How does a small protein grip a surface where oily and charged groups sit side by side? The site on this target, a haem-binding uptake Tiki superfamily ChaN domain-containing protein from Candidatus Roizmanbacteria, mixes isoleucines and tyrosines with lysines, arginines and histidines. A binder has to cover the nonpolar parts while leaving polar groups a partner or access to water.

The target sequence: MTLDNFLNIFKDRKIVAFGETHHGQHTSFFNKLSNNLDRFNGVFLEMPVSDQPSVNYYLKNGNFDDRLKGLIAGAMGEGKDIESTTKAILDYGKIVPIVCIDSSKKQDDIYKNKSIHGYYFHKGNSRDEDMFKNIVEKYKEGERWVLISGAKHLELGSHHRSHEKTLGTRLKERFGEELFRVCLTTNEDGTKEIDEVACYLDREGGITEASYLSQFDAYIVTPSYLALSPVFS

The starting design, an 80-residue minibinder: MRRFIMELKVFSEYGRERFRLEITEEEMQQNIREALEHGGDVVIEPAVNEDGEPVLRLSFEAEDYDDDDLLKFVVDFREV

In silico complex, binder last:
Amino acid sequence: MTLDNFLNIFKDRKIVAFGETHHGQHTSFFNKLSNNLDRFNGVFLEMPVSDQPSVNYYLKNGNFDDRLKGLIAGAMGEGKDIESTTKAILDYGKIVPIVCIDSSKKQDDIYKNKSIHGYYFHKGNSRDEDMFKNIVEKYKEGERWVLISGAKHLELGSHHRSHEKTLGTRLKERFGEELFRVCLTTNEDGTKEIDEVACYLDREGGITEASYLSQFDAYIVTPSYLALSPVFS
Amino acid sequence: MRRFIMELKVFSEYGRERFRLEITEEEMQQNIREALEHGGDVVIEPAVNEDGEPVLRLSFEAEDYDDDDLLKFVVDFREV
């Protein structure tokens, strides 16, 4: 099934969310998704609200500012095409509005408290609540939006370590059946085309608050490993 | 009052974040103390930054509470 046909099945959905996993290379998928963005009113990104000026700078000038250069240059792990994936997603802003929705509380703690330790162990258990609030504040009734974030935030239930109710759970409570959540996963043989869609994988009907595994509405298989981009941090 | 530029680099699976801010000596000392208390593999050493400036470099590891990720911190202090 092509991505175009897939999106036509869900044309009545108000939020179509795509969850990135660390083990897949998703650049080809994100390039294909751009061909369908004109069906939507905008794109929400899991990037801190404080990074919106850097996204806007990129869209205006065609170049990364020092902030984004630093994020891309510092990327680690086994990911390939970090810059290409970042460009693929940020270039959505050439088609529709692109809006950063992640919490800036880590950044605020550093600047307000002059402390690096809030980064790794002082958290308001509100990161996903902040993302949800930022989405709802921007969302206008009748609109259709794409959401791109890490798949962990789109699972139903609570985060394993913080016990915070996930963004996916908050969105499901607000939007009900108008929310559609897609997990970007890997092809186990690594050679299949990226536009192949597994729309039927239904793992669990009764995901509880304690679940760190949750059912997605659909799965999209990507052909290779790991693209780590600052748009999912 | 002595003041320092603190340049923080945080390395994760998602990339590197960079922060630069002016702090007091007391704030510098508190950050070092907390890293010694809570950080893994803490190293404090003289170094030279990317601009060729001499710095005091604090390096350590800590887990990201939100993402269950191991973070590496490199923090440079220089007096202004």

All structures and outcomes here are computed rather than measured, with each change judged by its predicted interface. Every round alters the best binder so far, called the baseline.

What happens when the binder's Asp68 changes to Gly? The aspartate, on the fifth strand, lies against the target's Arg161 and forms a salt bridge with it.

Prediction: The change comes out ahead and enters the baseline. Gly68 hydrogen-bonds to Arg161 through its backbone, and nearby binder Tyr65 gains a backbone hydrogen bond with target Tyr119. Glycine's flexibility may let the adjoining loop settle against the target.

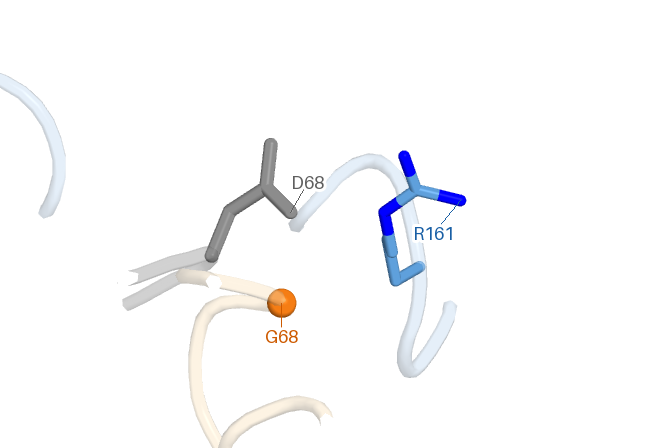
Asp68 to Gly beside target Arg161, with the old side chain in gray, the new residue in orange and the target in blue. In every panel, a dashed line is a polar contact in that particular model; the text counts only contacts that most of the models share.

How does the binder respond to Leu8 to Phe, Tyr14 to Phe, Asp64 to Ser and Asp67 to Leu? Leu8 touches target Ile110 and Ile116, Tyr14 rests on target His22, Asp64 pairs with target Lys106, and Asp67 grazes the surface.

Prediction: The set is deleterious. Both phenylalanines keep their predecessors' partners, but Lys106 loses its salt bridges to binder positions 64 and 66. Lost charge pairing is a plausible cause, though no change is isolated.

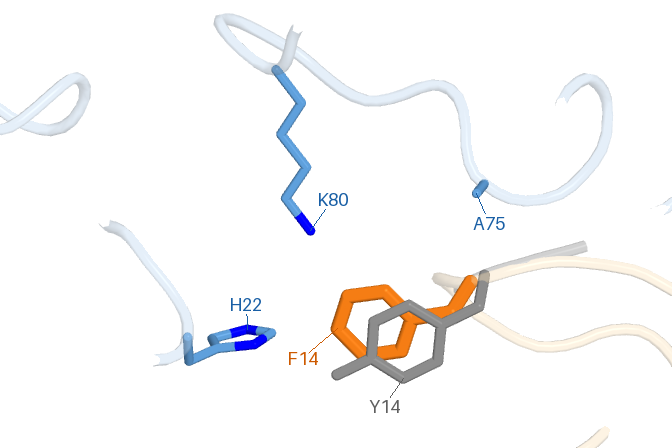
Tyr14 to Phe near target His22, Ala75 and Lys80, with the old binder laid onto the new pose.

What about Phe19 to Val, Phe60 to Tyr, Leu71 to Met and Phe73 to Tyr? Together, these strand residues cover the target's Ile110, Tyr111, Ile116, Tyr119 and Tyr120.

Prediction: This variant falls behind the baseline. The binder shifts, Tyr60 hydrogen-bonds to target His117, and positions 19, 71 and 73 all let go of Tyr119. The new polar contact probably cannot repay the lost packing.

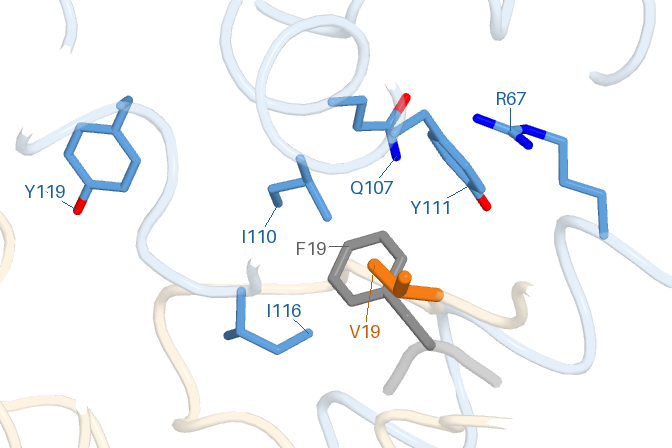
Phe19 to Val among target residues including Ile110, Tyr111 and Tyr119.

What does Ala62 to Asn do? This small side chain on the binder's fourth strand sits against target Tyr120.

Prediction: It is expected to impair binding. Asn62 still touches Tyr120, while binder Arg16 loses its backbone hydrogen bond with target Gly74. A polar amide may suit the ring less than a methyl group does, but the contacts give no clear explanation.

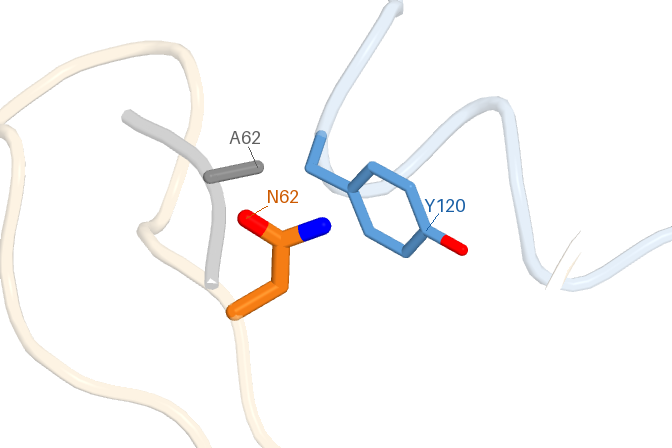
Ala62 to Asn beside target Tyr120.

How does Phe19 to Leu fare? The ring, on the binder's second strand, contacts target Ile110, Tyr111 and Tyr119.

Prediction: Leucine comes out behind. Like valine earlier, it keeps Ile110 and Tyr111 but misses Tyr119, suggesting that this position needs reach as well as hydrophobicity.

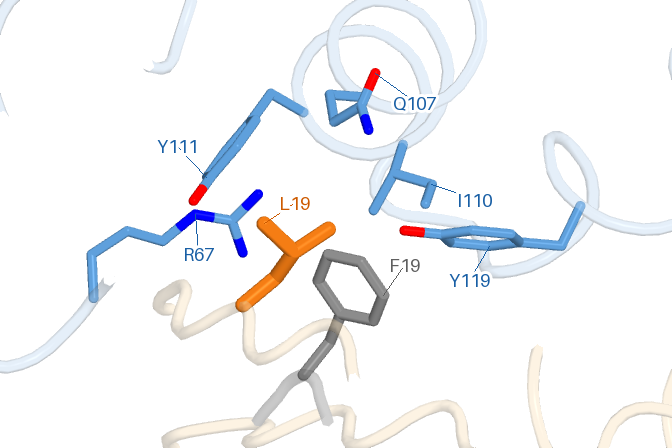
Phe19 to Leu with target Arg67, Gln107, Ile110, Tyr111 and Tyr119.

And Phe19 to Tyr? This adds a hydroxyl to the same ring, among target Ile110, Tyr111 and Tyr119.

Prediction: The change is beneficial and is carried forward. Tyr19 preserves the packing and adds hydrogen bonds to target Gln107 and Tyr119. These apparently outweigh a lost salt bridge between binder Glu17 and target Arg67.

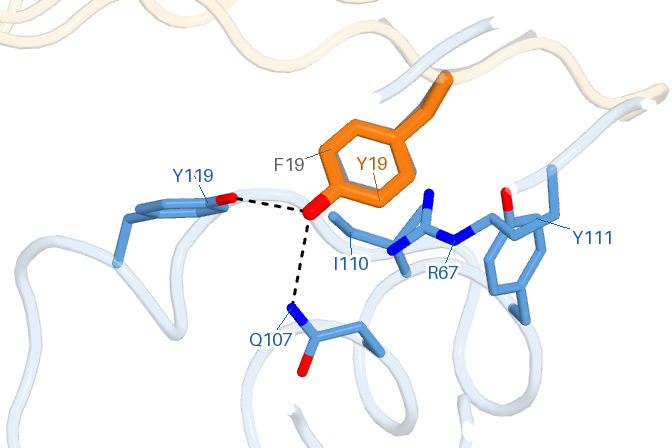
Phe19 to Tyr with target Arg67, Gln107, Ile110, Tyr111 and Tyr119.

What follows from Phe11 to Leu, Arg16 to Met, Tyr19 to Trp and Asp67 to Tyr? Tyr19 holds the contacts just described, and Arg16 bonds backbone to backbone with target Gly74. Phe11 has no steady partner, and Asp67 brushes target Arg161.

Prediction: The combination is strongly deleterious. Trp19 keeps the packing but not the bond to Gln107, Met16 only grazes Gly74, and binder Asp64 and Asp66 lose target Lys106. These losses may outweigh Tyr67's new contacts with target His153 and His159.

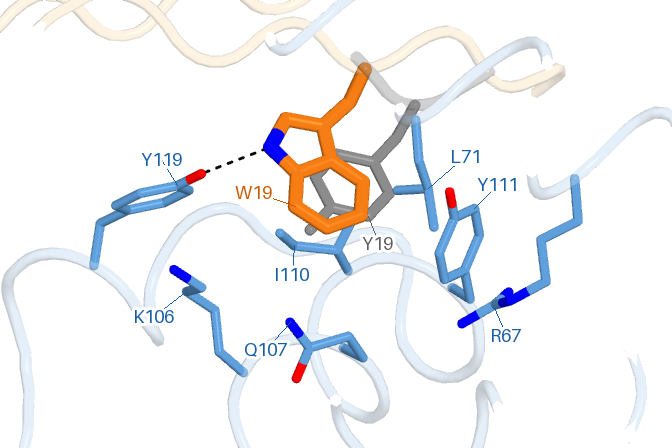
Tyr19 to Trp among target residues including Gln107, Ile110, Tyr111 and Tyr119.

What comes of Phe11 to Tyr, Glu17 to Gln, Asp67 to Ser and Asp69 to Glu? Glu17 hydrogen-bonds to target Tyr119, both aspartates skim target Arg161, and Phe11 makes no lasting contact.

Prediction: Together they are expected to improve binding, and all four join the baseline. Ser67 forms a backbone hydrogen bond with target Ser162, while the other new residues touch little or nothing. Elsewhere, binder Glu13 pairs with Arg161 and binder Asp66 bonds to target His122. Better seating of the loops could explain the gain, but no single change can claim it.

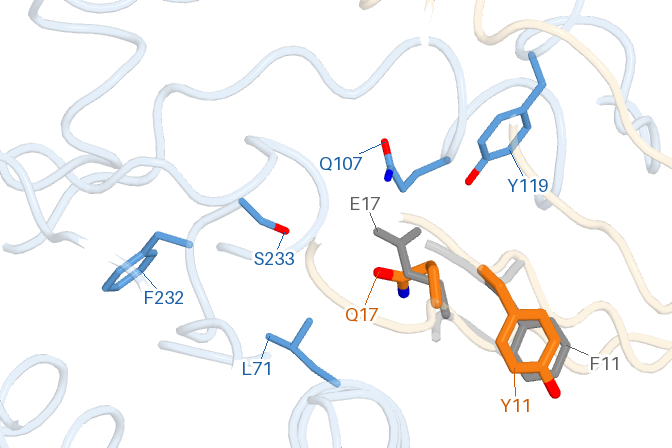
Glu17 to Gln and Phe11 to Tyr with target Leu71, Gln107, Tyr119, Phe232 and Ser233.

What is the effect of Tyr65 to Gln? This binder loop residue lies across target Tyr120, Phe121 and His122, with its backbone bonded to target Tyr119.

Prediction: Glutamine trails the baseline. It keeps the backbone bond and adds a hydrogen bond to target Gly118, but no longer covers Phe121. A flexible chain may fit this surface less well than a broad ring.

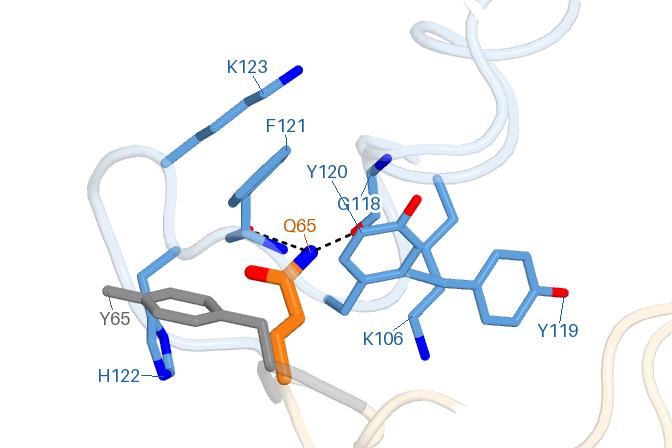
Tyr65 to Gln beside target Lys106 and the stretch from Gly118 to Lys123.

What if the change is Tyr65 to Glu? An acid now replaces the ring lying on target Tyr120, Phe121 and His122.

Prediction: The swap is deleterious. Glu65 keeps those partners and adds a bond to the His122 backbone, so local contacts do not explain the result. Both replacements lose the salt bridge from binder Glu13 to target Arg161, hinting that tyrosine helps position the wider interface.

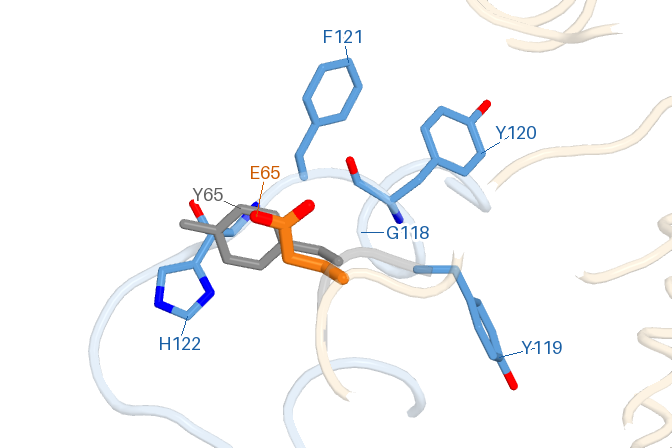
Tyr65 to Glu beside the target stretch from Gly118 to His122.

How do Leu8 to Val, Val10 to Leu, His38 to Gln and Asp66 to Ile work together? The first three original residues cover target Ile110, Ile116, Tyr119 and Tyr120. Asp66 engages target Lys106, His122 and Arg127.

Prediction: This round ends far behind, and the binder cannot be placed reliably. With no trustworthy contacts to inspect, one guess is that isoleucine is ill suited to the basic surroundings of position 66.

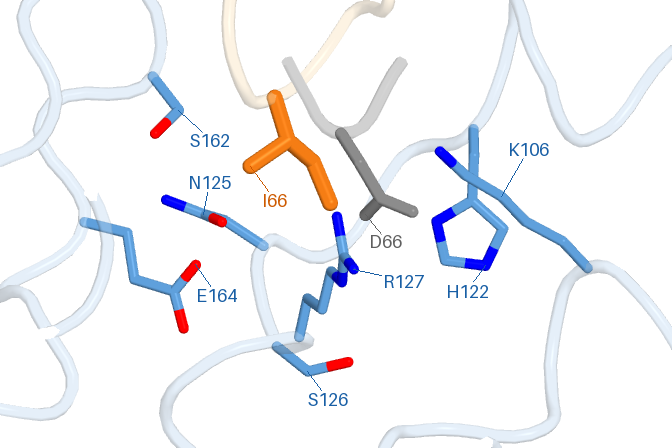
Asp66 to Ile with target residues including Lys106, His122 and Arg127.

What happens with Arg16 to Asn, Glu22 to Tyr, Asn31 to Arg and Glu34 to Tyr? Arg16 bonds to the backbone of target Ala73, and Glu22 grazes target Lys114. On the binder's helix, Asn31 bonds to the target backbone at Lys114 and Ile116, and Glu34 to target His117.

Prediction: The set is expected to impair binding severely. No dependable binding arrangement emerges, so the cause is uncertain. Bulkier helix residues may disrupt the close hydrogen bonding.

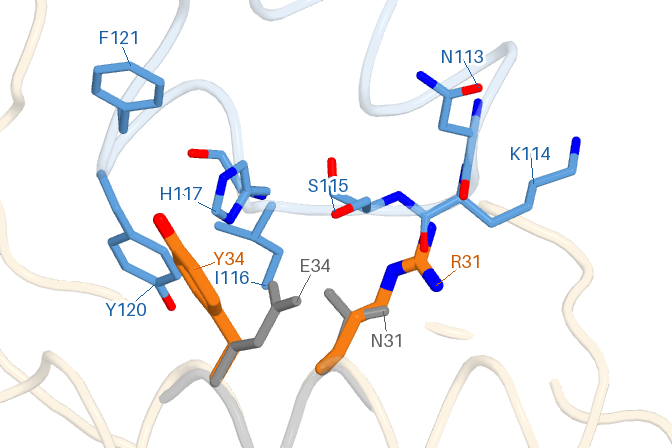
Glu34 to Tyr and Asn31 to Arg near target Lys114, Ile116 and His117, with the variant laid onto the earlier design's pose.

What does Tyr14 to Asp do by itself? The tyrosine extends from a binder loop onto target His22.

Prediction: It is strongly deleterious. Asp14 scarcely reaches His22, and farther away binder Asp66 loses its bond to target His122. The short, charged side chain probably cannot replace a ring's packing, which phenylalanine did retain in an earlier combination.

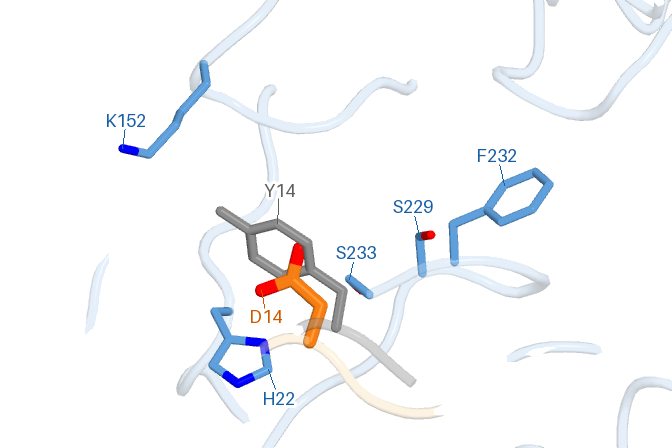
Tyr14 to Asp with target His22, Lys152, Ser229, Phe232 and Ser233.

Where do Asn31 to Leu, His38 to Ile, Glu69 to Tyr and Val75 to Met lead? Asn31 bonds to the target backbone and His38 leans on target Tyr120, while Glu69 and Val75 make only glancing contact.

Prediction: The variant lands far behind. Ile38 and Met75 reach target Ile116, and Tyr69 bonds to target Lys152. Leu31 touches target Lys114 and Ser115, but its side chain cannot hydrogen-bond, so backbone groups left without a partner may contribute to the decline.

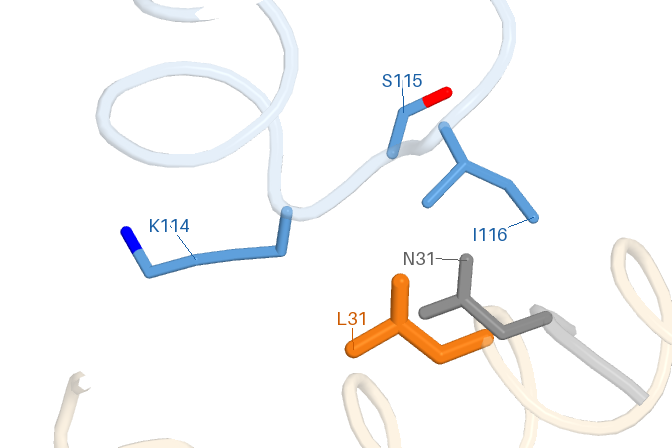
Asn31 to Leu beside target Lys114, Ser115 and Ile116.

How about Val10 to Lys, Arg16 to Lys, Phe60 to Met and Glu69 to Asp? Val10 and Phe60 sit on target Tyr119 and Tyr120 respectively, Arg16 meets target Ala73 and Gly74, and Glu69 skims target Arg161.

Prediction: Modelled binding is greatly impaired. The binder shifts and neither lysine finds a steady partner, although Met60 retains Tyr120 and Asp69 pairs with target Lys152. Binder Tyr19 also loses its bond to Tyr119. Putting a charge at a nonpolar contact may be part of the trouble.

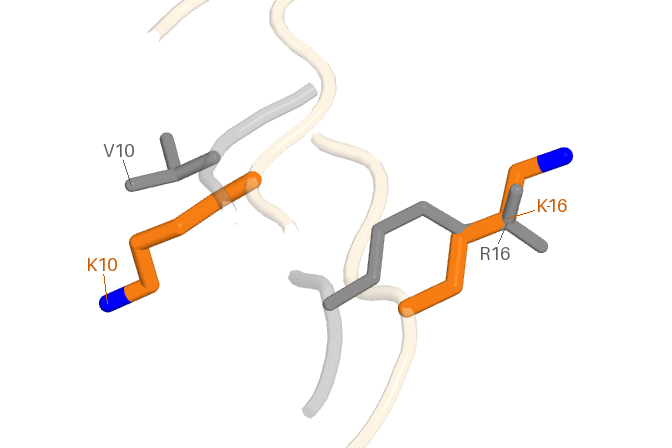
Arg16 to Lys and Val10 to Lys, with the old binder laid onto the new pose and no target residue close enough to draw.

What results from Tyr14 to Asp, Tyr65 to Glu, Glu69 to Asp and Phe73 to Ile? Tyr14 covers target His22, Tyr65 lines the target from Tyr119 to His122, and Phe73 touches target Ile116 and Tyr119. Glu69 is peripheral.

Prediction: The combination is highly deleterious. Asp14 hardly meets His22, Glu65 lacks the backbone bond to Tyr119, and Ile73 gives up Ile116. Tyr14 to Asp carries a large penalty alone, so it could account for much of this one.

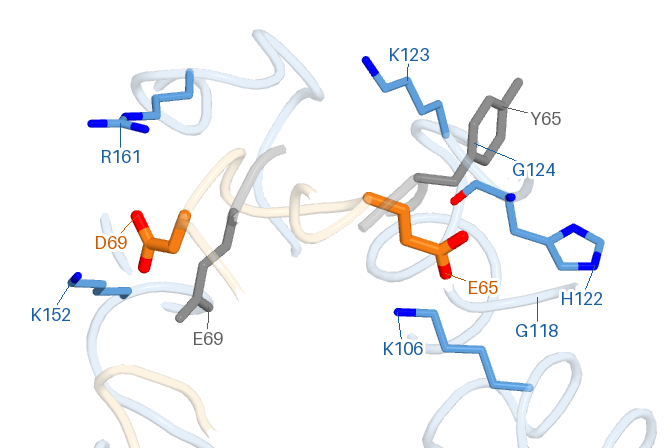
Tyr65 to Glu and Glu69 to Asp with target residues including Lys106, His122, Lys123 and Arg161.

The best design is the baseline from round eight, far ahead of the start in the prediction and with a confidently modelled interface. It carries Phe11 to Tyr, Glu17 to Gln, Phe19 to Tyr, Asp67 to Ser, Asp68 to Gly and Asp69 to Glu.

Its sequence: MRRFIMELKVYSEYGRQRYRLEITEEEMQQNIREALEHGGDVVIEPAVNEDGEPVLRLSFEAEDYDSGELLKFVVDFREV

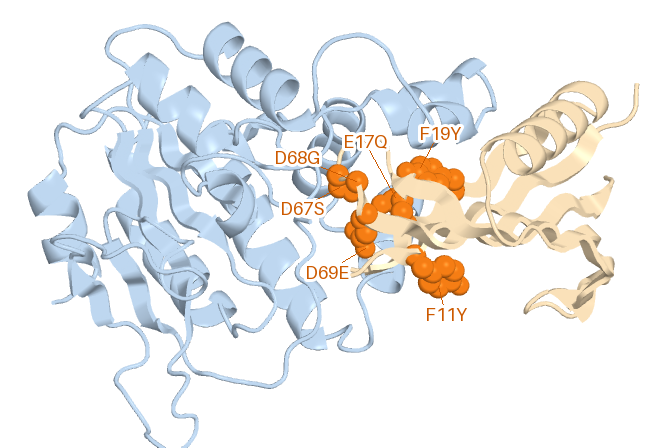
The final complex, with the target in pale blue, the binder in pale orange and side chains that differ from the start as orange spheres.

The predictions favor a binder that covers the target's Ile110, Tyr111, Ile116, Tyr119 and Tyr120 with a hydrophobic sheet, here built around Leu8, Val10, Phe60, Ala62, Leu71 and Phe73. At binder position 19 they prefer tyrosine, which both packs and hydrogen-bonds. They also favor keeping the rings at binder positions 14 and 65, against target His22 and the stretch from Tyr120 to His122.

Around that core, the favored binder is polar: Arg16 and Asn31 bond to the target backbone, Asp64 and Asp66 pair with target Lys106, and small residues occupy positions 67 and 68. Of these, only Gly68 is tested alone. The predictions argue against trading interface rings for aliphatic or acidic side chains and against asparagine at position 62. More tentatively, they discourage putting charge into the nonpolar face or replacing its polar neighbors with oily residues.